The target is protein vraC from Mammaliicoccus.

Target sequence: MQHYLEDGIEIIDVIFNKEDVEAYKKILPIKKNNCAVPVLYLASLWPEFSIFERFLEKEIYLKETSVEQYKAIDVDTIYKAELKNEKIKKVKSFTIYEFSLTITSGDNIYTRLKQTFVGK

Starting binder: MRLIKKFEKDGYLVAFVKDDDGEYLVAFNQNFKTDDPGAMLKQKASENIELPSDEELERIADKLIEFFKSR

The two are predicted to dock like this:
Amino acid sequence: MQHYLEDGIEIIDVIFNKEDVEAYKKILPIKKNNCAVPVLYLASLWPEFSIFERFLEKEIYLKETSVEQYKAIDVDTIYKAELKNEKIKKVKSFTIYEFSLTITSGDNIYTRLKQTFVGK
Amino acid sequence: MRLIKKFEKDGYLVAFVKDDDGEYLVAFNQNFKTDDPGAMLKQKASENIELPSDEELERIADKLIEFFKSR
Repeated sequence: MQHYLEDGIEIIDVIFNKEDVEAYKKILPIKKNNCAVPVLYLASLWPEFSIFERFLEKEIYLKETSVEQYKAIDVDTIYKAELKNEKIKKVKSFTIYEFSLTITSGDNIYTRLKQTFVGK
Repeated sequence: MRLIKKFEKDGYLVAFVKDDDGEYLVAFNQNFKTDDPGAMLKQKASENIELPSDEELERIADKLIEFFKSR
């Protein structure tokens, strides 16, 4: 797995293993009738990023998650996952951090997951 | 998405959320904390979701934590 860490951008190669994805789906109480990777399963990628470990050293709070899915993500297929620090903004005594996780293959964007955190 | 319930356990945050399809999806973030996780999730709500009991949600959270630990 190749990592690029440059001022809040990190890119890794990912494969969503079919057996793992199906095990995840079976734990959930809601049935889905498709083989695509569930969008919120992508949140499981955060520990794969080095910037995530630095972030855990701070007291931070998740405030918002938003998802835009353009194309279904297939199991057992290699993708690029890009984690980008889109925004750091101070508001009074708090700092707001916005990260985007983008799943791509070639020139195609499949899904973008944005998460907003608040730190003191 | 709308937060239904959250658990913080063994260094994991497990959040049960409702998405546009009425599906329960779990946002799994290791060592994230939240004072108000569900109020900030932007999503369309489904009125047809039946909520599992708190005990069932805790069992689901335990299974998810074990799943992610074993990967």

Every structure and every shift in binding described here is a prediction, not a measurement.

Q: The binder's last residue, Arg71, only grazes the target's Asp20, Tyr41 and Ser44. What does R71Y do?

A: Predicted affinity decreases, and the starting design remains the baseline. The variant cannot be placed reliably, so its contacts are unknown, though losing a positive charge near Asp20 may matter.

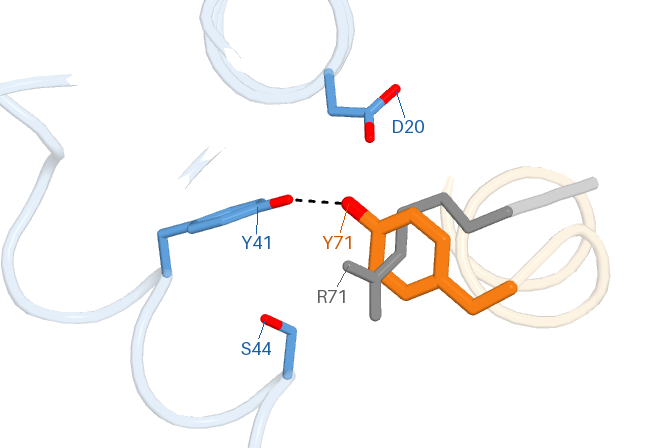
R71Y near target Asp20, Tyr41 and Ser44, with the old side chain gray, the new one orange and target residues blue. In every panel, a dashed line is a polar contact in that particular model; the text follows the consensus of the predictions, so the two can differ.

Q: Lys33, in a binder loop, rests against the target's Tyr61. How does K33T fare?

A: It ranks lower and is dropped. No dependable binding pose emerges. A short, branched threonine may be unable to cover the ring as lysine's long chain does.

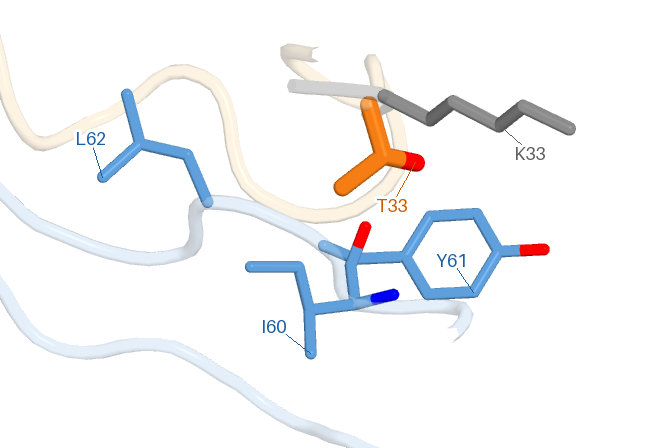
K33T laid onto the earlier pose, with target Ile60, Tyr61 and Leu62.

Q: Next in that loop, Thr34 makes faint contact with the same target tyrosine. What about T34A?

A: This is a predicted loss, so threonine stays. The variant's pose is uncertain, and such a faint contact does little to explain the result.

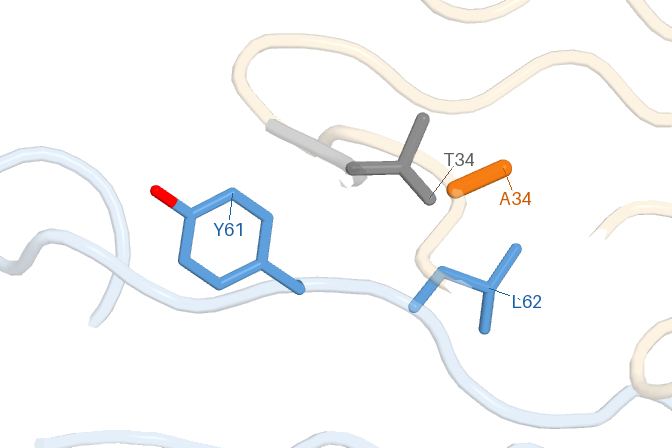
T34A beside target Tyr61 and Leu62.

Q: Leu64, on the binder's helix, sits against the target's Tyr24, Ile27 and Leu28. What happens with L64W?

A: Predicted affinity is lower, and leucine is kept. There is no trustworthy pose to inspect, but tryptophan is plausibly too bulky for this hydrophobic spot.

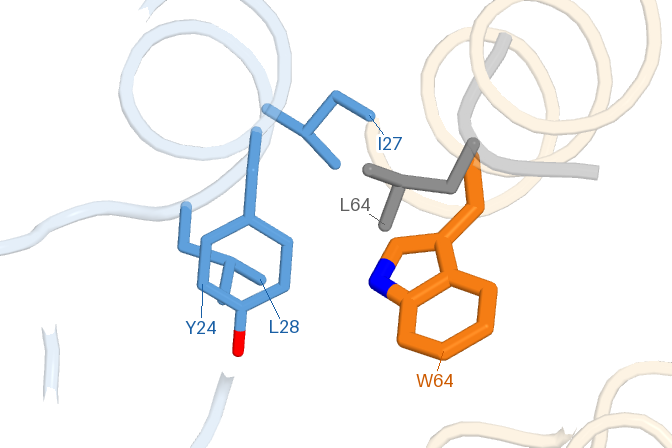
L64W among target Tyr24, Ile27 and Leu28.

Q: Leu25, on the binder's third strand, meets the target's Leu40. What follows from L25Y?

A: A large predicted gain makes this the new baseline. Tyr25 has no lasting target contact, but the binder shifts. Its Phe28 now meets target Leu40, and its Thr34 and Ala39 reach target Leu62. Binder Met1 leaves target Leu40 and Val67, while binder Asp35 leaves target Tyr61. The benefit probably comes from this new seating.

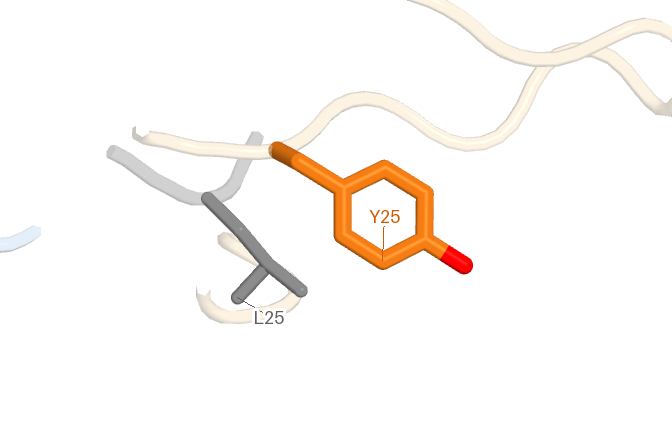
L25Y, with the old binder laid onto the new pose and no target residue near enough to draw.

Q: The binder's loop residue Asn31 leans on the target's Leu56. Where does N31G rank?

A: About level with the baseline, which is retained. Glycine only brushes Leu56, suggesting that the asparagine contact contributes little.

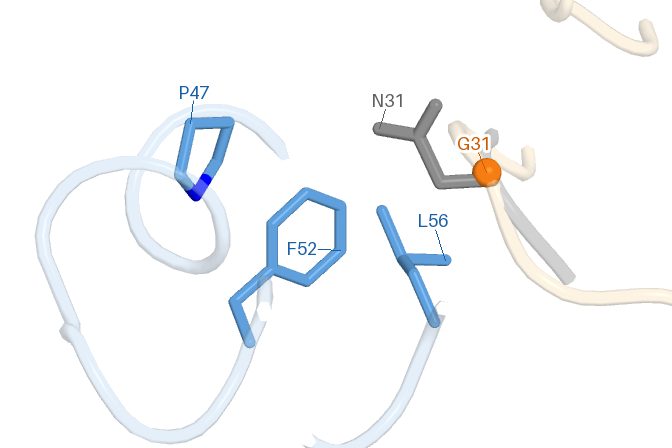
N31G with target Pro47, Phe52 and Leu56.

Q: Ala45, in a binder loop, just reaches the target's Pro29 and Ile30. What is the effect of A45L?

A: Predicted affinity increases, and the change is carried forward. Leucine settles against Pro29, a likely good match between nonpolar surfaces. Binder Ser46 gains hydrogen bonds to the target backbone at Pro29 and Lys31, and binder Gln43 trades its bond to target Tyr24 for one to the backbone of target Val39. Together these appear to outweigh binder Leu64 leaving target Leu28 and binder Arg71 losing a hydrogen bond to target Tyr41.

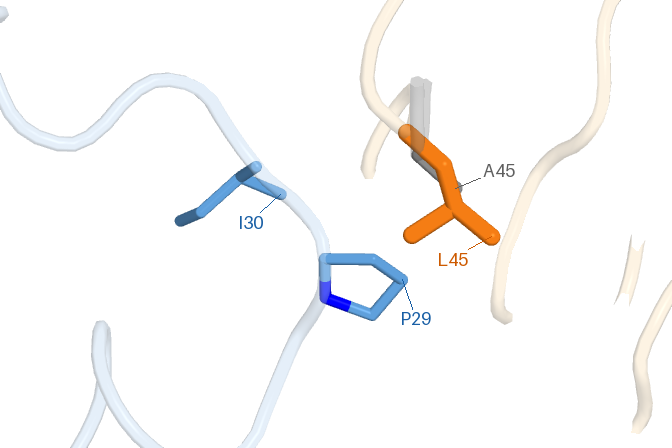
A45L beside target Pro29 and Ile30.

Q: On the binder's helix, Ile60 lightly touches the target's Ile27, Leu28 and Pro29. How does I60A compare?

A: It ranks lower and is set aside. Binder Ala60 and Phe16 now contact target Leu28, and other contacts form nearby. However, binder Leu45 comes off target Pro29, and binder Ser46 loses its bond to target Lys31. Isoleucine's bulk may help hold that binder loop in position.

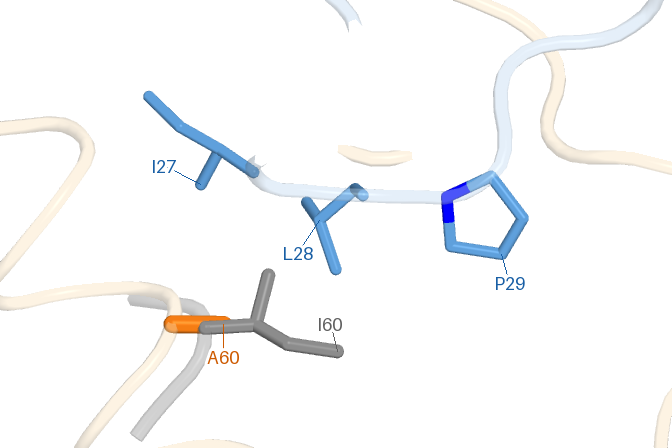
I60A facing target Ile27, Leu28 and Pro29.

Q: The binder's loop residue Ala39 touches the target's Leu62 and Lys63, while its backbone hydrogen-bonds to target Thr65. What does A39G do?

A: Predicted affinity is essentially unchanged, and alanine stays. Glycine gives up the packing but keeps the bonds to Thr65, so the backbone seems to matter more than the methyl group.

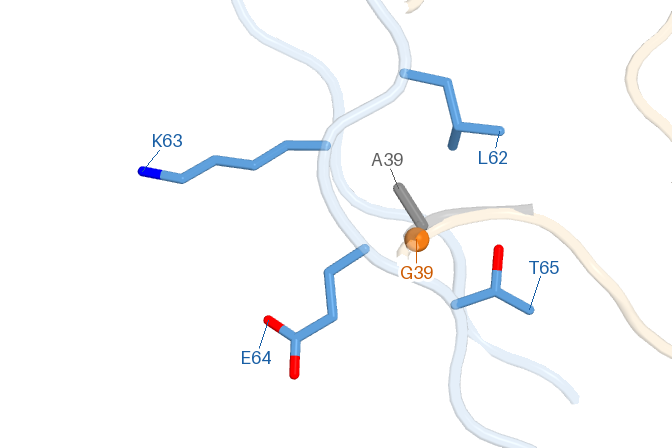
A39G along target Leu62, Lys63, Glu64 and Thr65.

Q: Gln43, on the binder's fourth strand, hydrogen-bonds to the target backbone at Val39 and Leu40 and also lies against that leucine. What comes of Q43M?

A: The predicted loss is large, so glutamine remains. Methionine touches target Ile30, Pro38, Val39 and Leu40, and binder Val26 and Phe67 gain contacts too. Its side chain cannot donate hydrogen bonds, though, and extra packing apparently fails to compensate for leaving polar target groups without a partner.

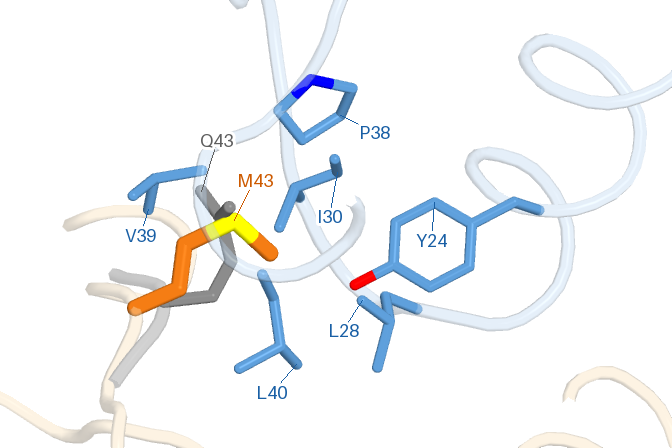
Q43M amid target Tyr24, Leu28, Ile30, Pro38, Val39 and Leu40.

Q: Binder Thr34 now rests on the target's Leu62 and hydrogen-bonds to its backbone. How does T34L fare?

A: It ranks about the same, and the baseline stands. Leucine keeps the packing without the hydrogen bond, so its larger nonpolar surface may offset the missing bond.

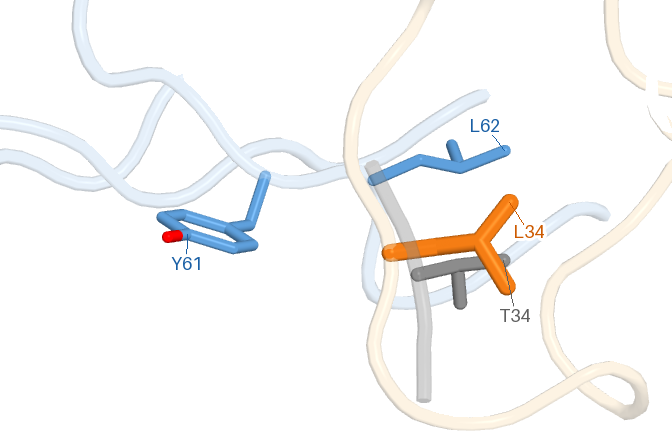
T34L next to target Tyr61 and Leu62.

Q: The binder's Leu45 covers the target's Pro29. What happens with L45K?

A: Predicted affinity decreases sharply, and leucine is retained. The complex can no longer be modelled with confidence. A charged, flexible lysine is probably a poor partner for the nonpolar proline ring.

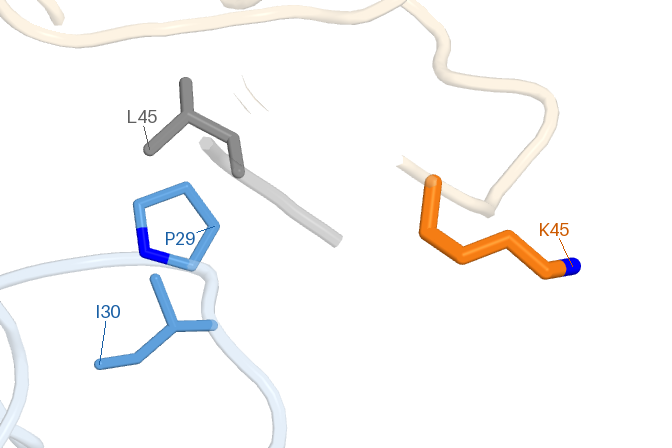
L45K laid onto the earlier pose, with target Pro29 and Ile30.

Q: Lys63, on the binder's helix, lies against the target's Ile27. What about K63I?

A: The variant ranks lower and is not kept. Isoleucine still touches Ile27, so the contacts do not explain the difference.

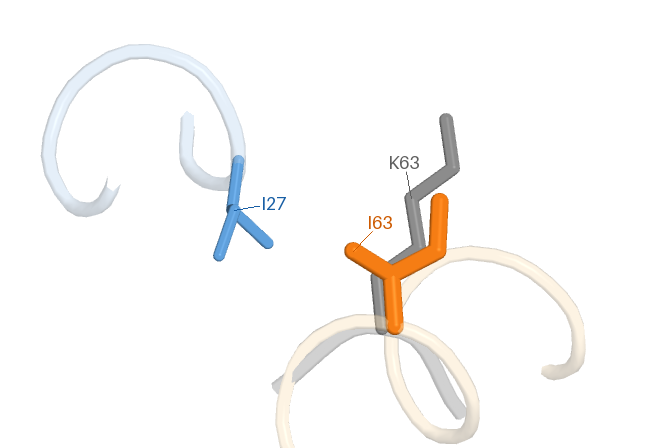
K63I beside target Ile27.

Q: Phe32, in a binder loop, nestles among the target's Phe52, Phe55, Ile60 and Phe117. What does F32Q do?

A: Predicted affinity holds about steady, and phenylalanine stays. Glutamine still reaches Phe52 and Phe117, although binder Gln30 loses a hydrogen bond to the backbone of target Ala43 and binder Asn31 leaves target Leu56. The ring seems dispensable despite its aromatic surroundings.

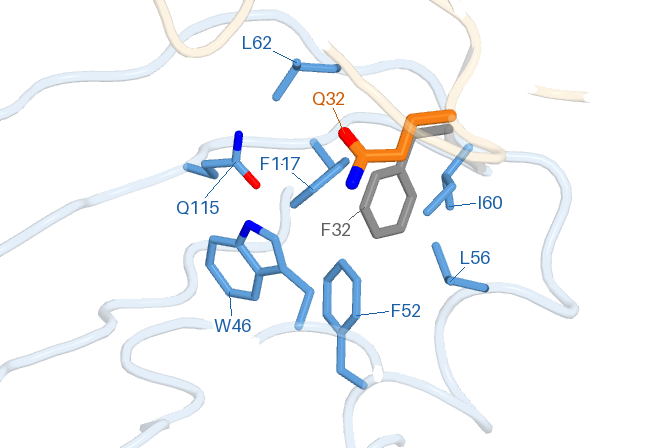
F32Q with nearby target residues, including Phe52, Ile60 and Phe117.

Q: The binder's Pro52 sits in a loop with no consistent target contact. Where does P52Y rank?

A: It ranks higher and becomes the baseline. Binder Tyr52 and Glu47 both close onto target Pro29. Binder Gln43 exchanges its bonds to the target backbone for one to target Tyr24 and meets target Leu28, while binder Ser46 loses its bond to target Lys31. Aromatic rings pair well with proline, which may account for the gain.

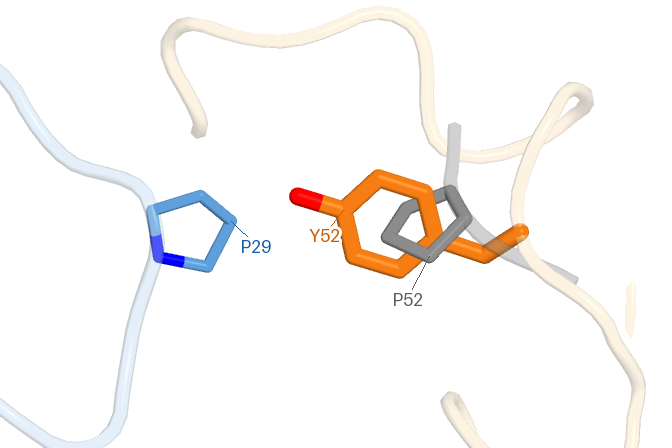
P52Y near target Pro29.

Q: In this baseline, binder Leu64 contacts only the target's Tyr24. How does L64W fare here?

A: Predicted affinity is far lower, and leucine stays. Tryptophan reaches target Tyr24, Ile27, Leu28 and Leu40, while binder Gln43 leaves Tyr24 and Leu28 and returns to the target backbone at Val39 and Leu40. The big ring probably crowds the site, consistent with the earlier trial of this change.

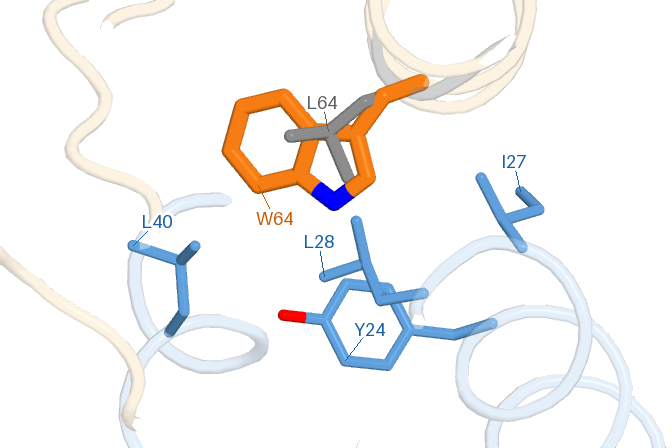
L64W with target Tyr24, Ile27, Leu28 and Leu40.

The best design carries L25Y, A45L and P52Y. It ranks far higher than the start, and its interface is confidently predicted.

Final binder: MRLIKKFEKDGYLVAFVKDDDGEYYVAFNQNFKTDDPGAMLKQKLSENIELYSDEELERIADKLIEFFKSR

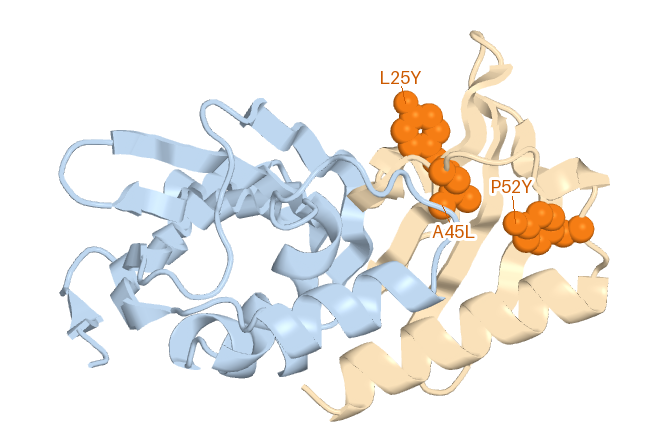
The final complex, with the target pale blue, the binder pale orange and the side chains from L25Y, A45L and P52Y as orange spheres.

The predictions favor a binder that surrounds the target's Pro29 with nonpolar and aromatic side chains, here Leu45 and Tyr52. They also favor a hydrogen-bonding glutamine at binder position 43 and a tyrosine at 25, which seems to act through the overall pose. On the binder's helix, Leu64, Phe67 and Phe68 gather around target Tyr24, while binder Phe28 and Leu41 cover target Leu40 and Ala43. Backbone hydrogen bonds from binder Lys33 and Ala39 hold the target strand at Leu62 and Thr65.

Binder positions 31, 32 and 39 tolerate the changes tried, and 34 accepts leucine, although alanine ranks lower there in the starting design. The predictions favor keeping the binder's Lys33, Ile60, Lys63 and Arg71. Above all, they argue against lysine at 45, methionine at 43 and tryptophan at 64, even though the last two can touch more of the target.